The target is a nuclear transport factor 2 family protein from Bacteroidota.

Target sequence: MRYLYVTLLCLLATASLKAQSDTAAVKHAVDKLFTAMHSSDSTTLKECFSPNAVFQTISNENGKTEVKNVSVARFAEIIGKTPKGDVDERITYGAIHIDAALASVWTPYRYYYQGQFHHCGVNVFQLVKLNGKWKIQYVIDTRRKDACVEEEKAAQ

Starting minibinder sequence: REEALALLKEQPDDEAYFLKQMFPVTFELVVNPDAPASDEEKERQYALMLIRARALKEMREQE

The predicted pose of the binder on its target:
Amino acid sequence: MRYLYVTLLCLLATASLKAQSDTAAVKHAVDKLFTAMHSSDSTTLKECFSPNAVFQTISNENGKTEVKNVSVARFAEIIGKTPKGDVDERITYGAIHIDAALASVWTPYRYYYQGQFHHCGVNVFQLVKLNGKWKIQYVIDTRRKDACVEEEKAAQ
Amino acid sequence: REEALALLKEQPDDEAYFLKQMFPVTFELVVNPDAPASDEEKERQYALMLIRARALKEMREQE
């Protein structure tokens, strides 16, 4: 009869939903950081990161490239003491690659403070799936005042 | 203003850079006495810098 067709179609449908679910979960984990920042929610912000996560930023002042360290705990504390809505980082998704419990995510971004554009760049996230949840293990960014990544290209 | 500026100058380089980049209005009003803003806005931003710098200092002292 048609039982073989129905079984095969169900298997194909479940495989497609699982693949979309993994990508959606990784995007959700990254989105959660920026929602927490915008909402001044220090508890949620800290939960976005793994226990020993590294947060760095690339400074290029006076023609010198330097890597600055950002303590996640101090970042979360300062965000929690900021009026809600003042910090607004807007991202798009570029490349997303997932292999088992590892994800790599490229997000062009524009940073606004109190509604005013300040700088842009790209975030590079490395996430790890820990106890069924995606956590940020490492993030590093670039920042600059102009020549932002185009939103149309970044959305690709 | 002087207290906020003094605390900002006490921050390690990485933390001062973080405050500059994340909170540019606060940073500018603290470091530039001639920055254009109302007295009320300036006082608000000085208070925010004090809160942030004190919190960072307290966290460093706990390490």

All structures and binding outcomes here are computed predictions, and none has been measured in an experiment.

What happens when Asp14, in the binder's second helix, is mutated to Glu?

The candidate is predicted to bind about as well as the starting design, which remains the baseline. Asp14 already rests against the target's Lys68 and hydrogen bonds to the backbone of Asn69. The longer Glu keeps both contacts and adds packing and another hydrogen bond with Asn69, to no evident benefit.

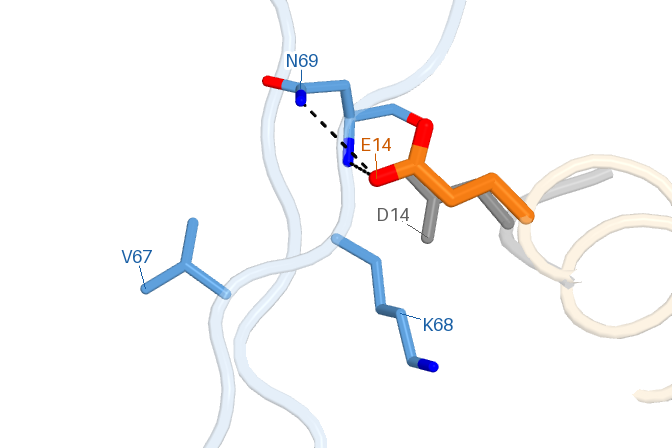
Asp14 to Glu beside target Lys68 and Asn69, with the old side chain gray, the new one orange and target residues blue. These views use one predicted model apiece and draw its polar contacts as dashes; the text counts only contacts that most of the models share.

How does the binder fare with Gln21 to Glu in its second helix and Thr26 to Pro in its third?

It is predicted to bind more tightly, and both mutations enter the baseline. Glu21 keeps the packing against target Arg143 and adds a salt bridge to it, despite lying near the target's negative Glu61. Pro26 trades a hydrogen bond to target Tyr113 for packing against it, while binder Tyr17 loses contact with target Thr57. Either the charge pair or the proline could be responsible.

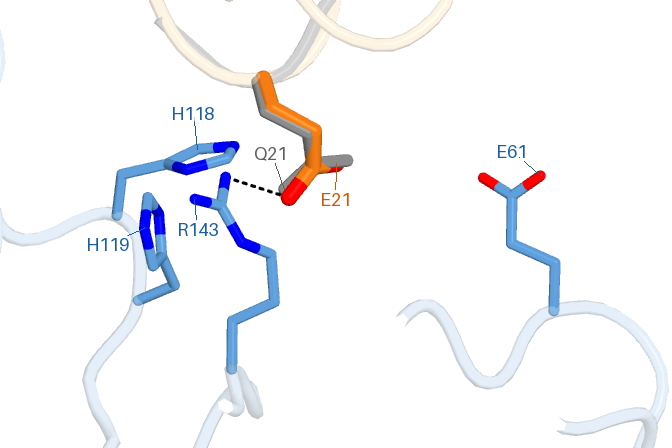
Gln21 to Glu among target Glu61, His118, His119 and Arg143.

What does Arg52 to Ala, in the binder's fourth helix, do?

This mutation is expected to hurt and is dropped. Arg52 lies against target Ile78 and hydrogen bonds to Thr82, whereas Ala hardly reaches Ile78. Losing either the packing or the bond could explain the result.

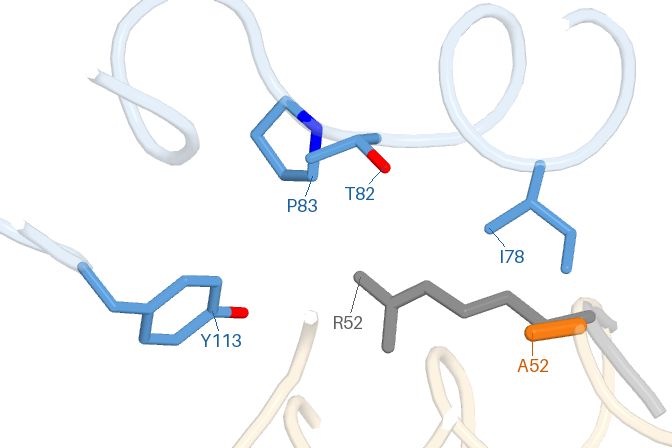
Arg52 to Ala near target Ile78 and Thr82.

And if the binder's Arg52 goes to Ile instead?

Predicted binding is about unchanged, so Arg stays. Ile also gives up the hydrogen bond to target Thr82, but still covers Ile78, and contacts appear elsewhere, including binder Ala55 with target Glu77. Set beside Ala, this suggests that nonpolar bulk matters more here than the bond.

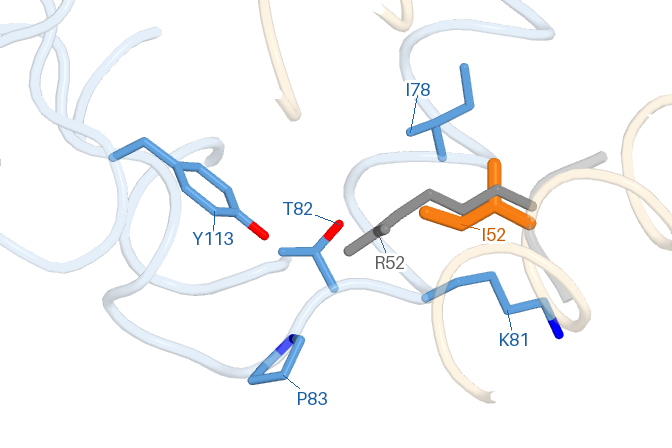
Arg52 to Ile near target Ile78, Lys81 and Thr82.

What is the effect of Leu48 to Ile, in the same binder helix?

The candidate is predicted to bind more weakly, and Leu is kept. Both side chains touch Pro83 in a target loop, and binder Phe23 even gains contact with target Val87. The contacts do not explain the loss, though Ile branches close to the backbone and generally suits a helix less well.

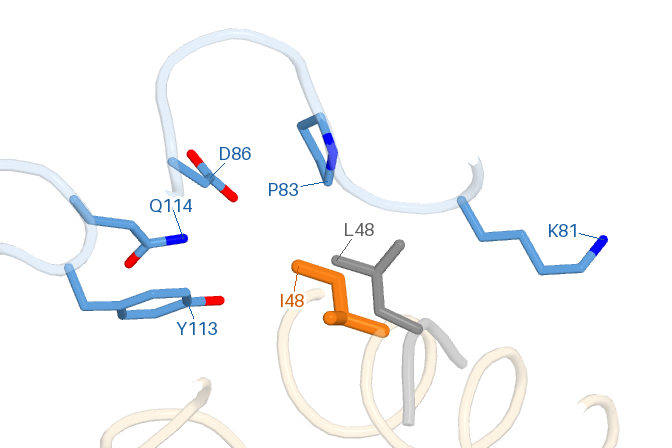
Leu48 to Ile beside target Lys81, Pro83 and Asp86.

How do Tyr17 to Phe and Lys20 to Arg, both in the binder's second helix, compare with the baseline?

The pair is computed to be neutral and is not adopted. Phe17 keeps the ring's contacts with target Ser59, Glu61, Lys68 and Arg143 and adds Thr57, while Arg20 preserves the salt bridge to Glu61. Binder Asp13 loses its salt bridge to target Lys68, but also an unfavorable approach to Glu66. Keeping a ring and a positive charge seems sufficient.

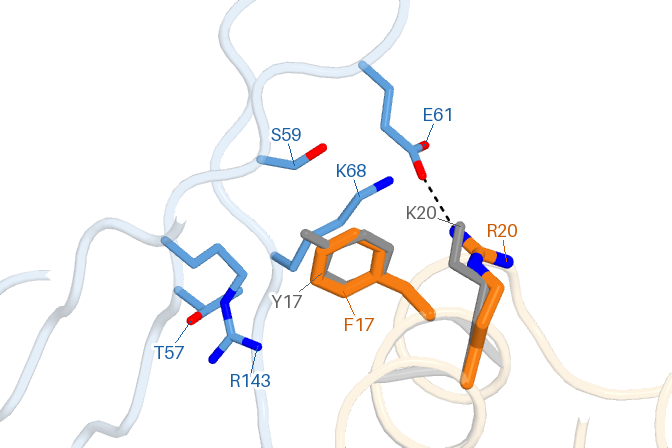
Tyr17 to Phe and Lys20 to Arg with target Thr57, Ser59, Glu61, Lys68 and Arg143.

What follows from Pro24 to Ile in the binder's third helix?

This candidate is predicted to bind far worse and is discarded. Pro24 sits against target Tyr113 and His118. With Ile, the binder cannot be placed reliably, so its new contacts are unknown. Proline's rigid ring may both fit these aromatic residues and set the backbone shape where the helix begins.

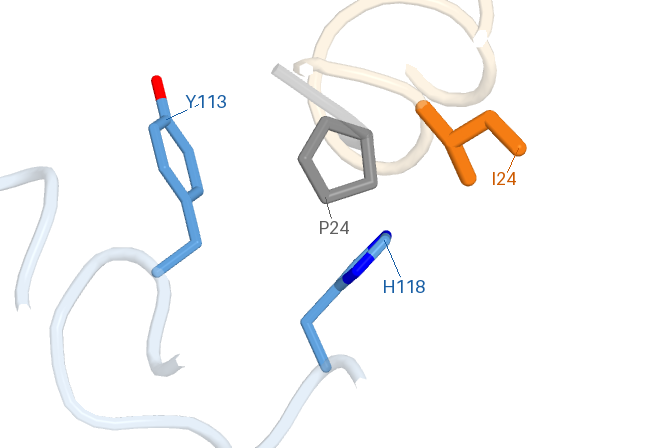
Pro24 to Ile with target Tyr113 and His118.

What about Phe23 to Asp, in the binder loop just before it?

The mutation is computed to be strongly unfavorable, so Phe remains. Its ring touches target Ile78, Thr82 and Tyr113, while Asp only grazes Tyr113. New contacts from binder Met22 to target Phe75 and Ile79 do not compensate. A plausible cost is placing a negative charge, which prefers water, against a largely nonpolar patch.

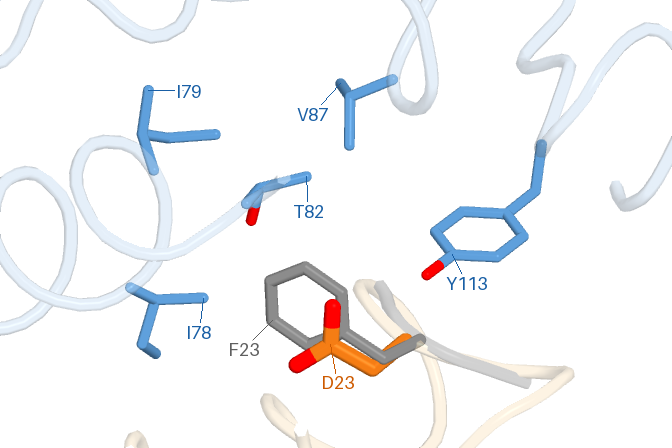
Phe23 to Asp among target Ile78, Thr82, Val87 and Tyr113.

How does Arg60 to Trp, late in the binder's fourth helix, turn out?

It is expected to hurt, and the baseline stands. Arg60 lies along target Arg74 despite their like charges, but Trp makes only slight contact. The rigid ring may be unable to follow the path of the flexible Arg.

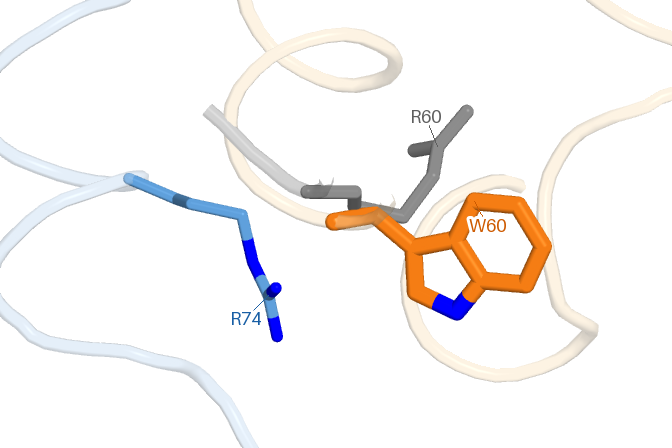
Arg60 to Trp beside target Arg74.

What if the binder takes Phe18 to Tyr in its second helix together with Arg52 to Gly?

The candidate is predicted to bind worse, and neither mutation is kept. Tyr18 retains Phe's contacts with target Val70 and Phe75 but loses Ile78. Gly52 scarcely meets Ile78 and loses the hydrogen bond to target Thr82. Uncovering Ile78 would fit the Ala52 result, but the Tyr cannot be judged separately.

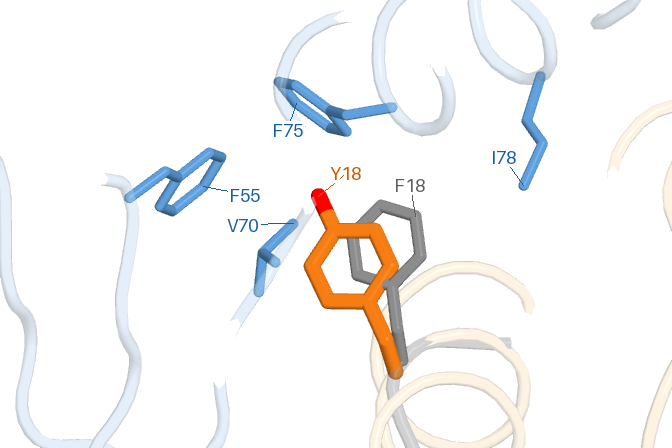
Phe18 to Tyr among target Phe55, Val70, Phe75 and Ile78.

What does Gln11 to Leu, in a binder loop, do?

This candidate is predicted to bind better and becomes the baseline. Neither Gln nor Leu makes lasting contact with the target, and the only interface change is that binder Arg52 loses its hydrogen bond to target Thr82. The contacts leave the gain unexplained, though an effect on the binder's own fold is possible.

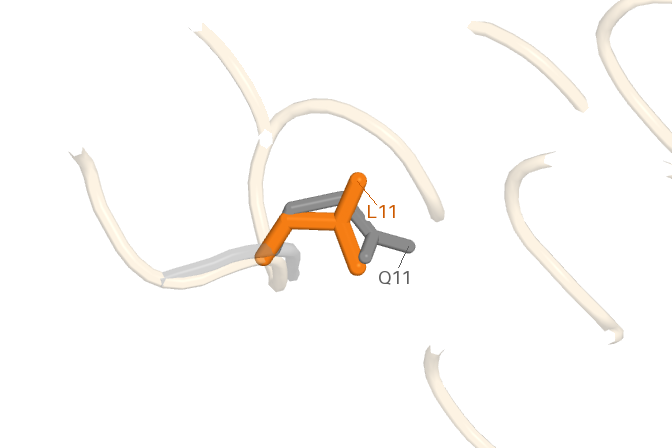
Gln11 to Leu, with no target residue near enough to draw.

How does the binder respond to Arg52 to Phe?

It is predicted to bind much more tightly, and Phe52 joins the baseline. Where Arg was touching only target Ile78, the ring spans Ile78, Lys81 and Thr82, at the point where a target helix runs into a loop. Binder Glu21 also gains a backbone hydrogen bond to target His118, while binder Met22 loses target Val87. The series suggests that nonpolar coverage counts here: Ala offers too little, Ile matches Arg, and Phe offers the most.

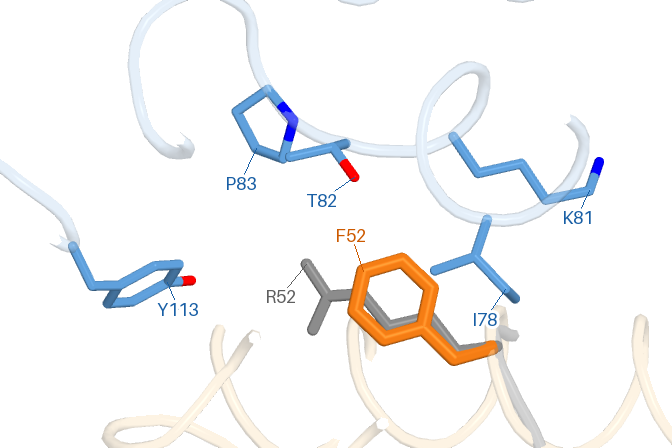
Arg52 to Phe with target Ile78, Lys81 and Thr82.

On this baseline, what comes of the binder mutation Phe23 to Gln?

Predicted binding hardly moves, and Phe stays. Gln gives up packing against target Ile78, Thr82 and Val87, but still touches Tyr113 and hydrogen bonds to both Thr82 and Tyr113. Among other shifts, binder Leu19 now reaches target Ile78. A neutral amide seems acceptable where Asp was not, although the baseline has changed in between.

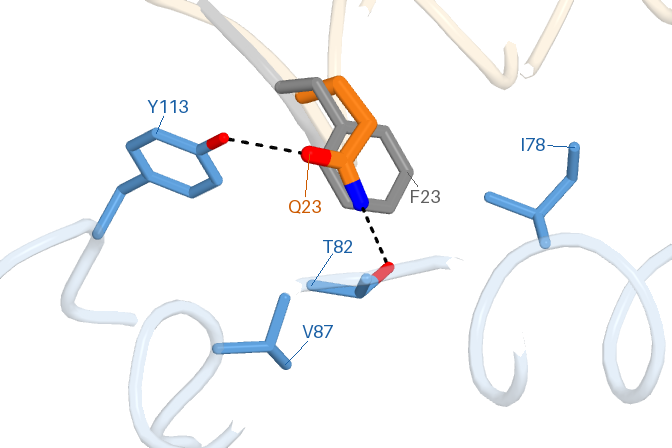
Phe23 to Gln among target Ile78, Thr82, Val87 and Tyr113.

What happens with Leu56 to Trp and Arg60 to Met in the binder's fourth helix?

Together they are computed to be very unfavorable and are dropped. Trp56 touches target Arg74 and Ile78 just as Leu does, and Met60 rests on Arg74, which Arg60 only brushes in this baseline. Despite some gains elsewhere, binder Phe18 loses target Ile78. The bulky Trp may crowd it away, but neither mutation is tested alone.

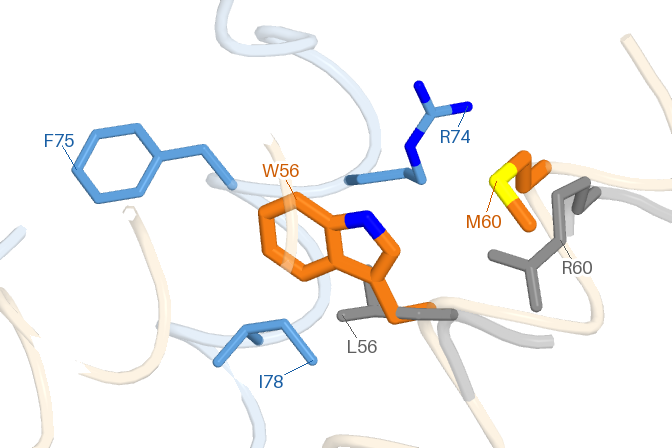
Leu56 to Trp and Arg60 to Met near target Arg74, Phe75 and Ile78.

How does Phe23 to Val in the binder compare?

The candidate is predicted to bind about equally well, leaving the baseline as it is. Of the ring's target contacts, Val keeps only Tyr113, but binder Leu19 picks up target Ile78 and binder Met22 picks up target Phe75. Neighbors apparently can cover for a smaller residue, which points to charge more than size as the trouble with Asp.

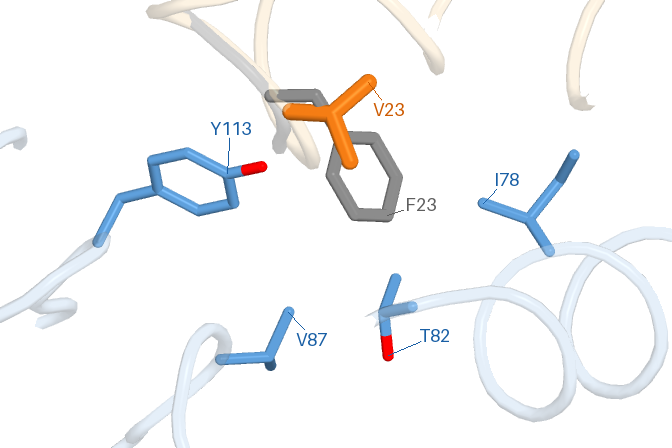
Phe23 to Val among target Ile78, Thr82, Val87 and Tyr113.

What is the effect of Asp13 to Thr in the binder's second helix?

It is expected to make little difference and is not carried forward. Both residues only skim target Lys68, so there is probably little interaction to lose.

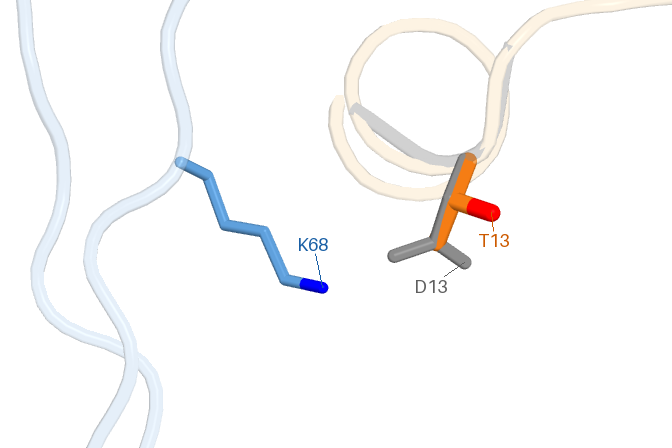
Asp13 to Thr beside target Lys68.

How does Pro26 to Arg, in the binder's third helix, fare?

The candidate is predicted to bind much more weakly, so Pro is retained. Arg replaces the packing on target Tyr113 with a hydrogen bond, touches Pro83 and forms a salt bridge with Asp86. However, binder Phe52 loses target Thr82, and binder Glu21 loses its backbone bond to target His118. Both Thr and Arg at position 26 hydrogen bond to Tyr113, and both belong to designs that trail their Pro counterparts, so proline's packing or rigidity may be worth more.

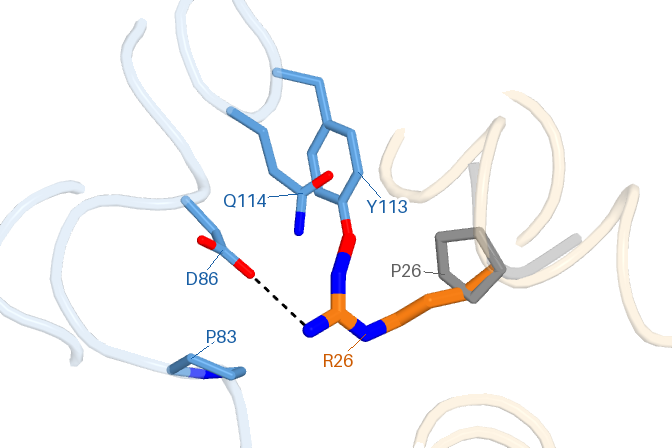
Pro26 to Arg with target Pro83, Asp86 and Tyr113.

What results from Phe18 to Arg and Glu21 to Lys in the binder's second helix?

The pair is expected to hurt greatly and is rejected. In the baseline, Phe18 nestles against target Val70, Phe75 and Ile78, and Glu21 pairs with target Arg143. The candidate has no dependable placement on the target. A charge in that nonpolar patch could be responsible, as could repulsion between Lys21 and Arg143.

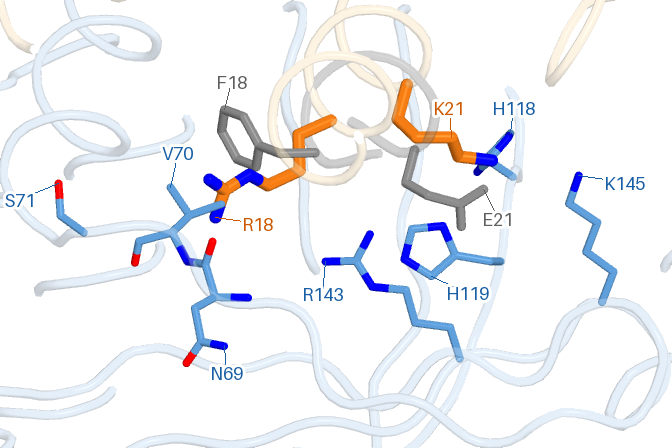
Phe18 to Arg and Glu21 to Lys, laid onto the baseline's pose, near target Val70, His118 and Arg143.

And what of Glu15 to Ser with Tyr17 to Met, in that same binder helix?

This candidate is predicted to bind far worse and is set aside. Ser15 loses the salt bridge and nearly all contact with target Arg74. Met17 keeps target Lys68 but leaves Ser59 and Glu61. Binder Lys20 also loses its salt bridge to target Glu61, although binder Asp14 gains one with target Lys68. The lost charge pairs and the missing ring may both contribute.

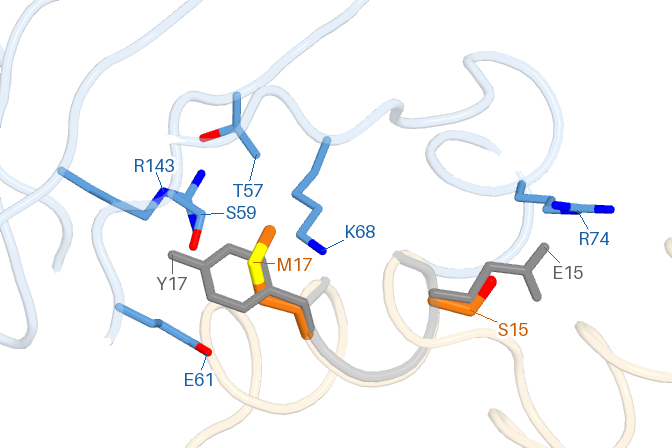
Glu15 to Ser and Tyr17 to Met with target Ser59, Glu61, Lys68 and Arg74.

The best design overall carries Gln11 to Leu, Gln21 to Glu, Thr26 to Pro and Arg52 to Phe. It is predicted to bind far better than the start, with a confidently modelled interface.

Final sequence: REEALALLKELPDDEAYFLKEMFPVPFELVVNPDAPASDEEKERQYALMLIFARALKEMREQE

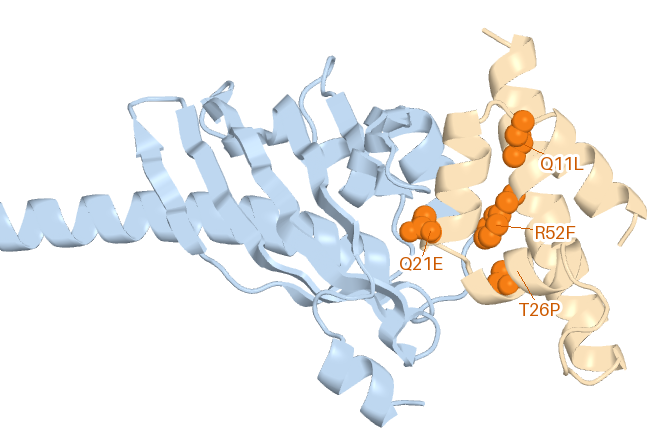
The final complex, with the target pale blue, the binder pale orange and side chains that differ from the start as orange spheres.

Against this target, the predictions favor nonpolar coverage of the helix bearing its Phe75, Ile78 and Lys81. The clearest gain comes from an aromatic ring at binder position 52, alongside the retained Phe18, Leu48 and Leu56. Around target Tyr113, they favor proline at binder positions 24 and 26 and an uncharged residue at 23, where Phe, Gln and Val all serve. Leu at binder position 11 is also favored, for no reason visible at the interface.

The favored designs also match the target's charges, with binder Glu15 facing target Arg74, binder Glu21 facing target Arg143, and Lys or Arg at binder position 20 facing target Glu61. They keep an aromatic ring at binder position 17 across the target's strands. These preferences come from paired mutations and are less certain.

In the binder, the predictions argue against a tiny residue at 52, Asp at 23, Ile at 24 or 48, Arg at 26 and Trp at 60. They also disfavor positive charges at 18 and 21 together, and Trp56 combined with Met60. An added hydrogen bond or salt bridge is not in itself expected to help, particularly when it comes at the expense of existing packing.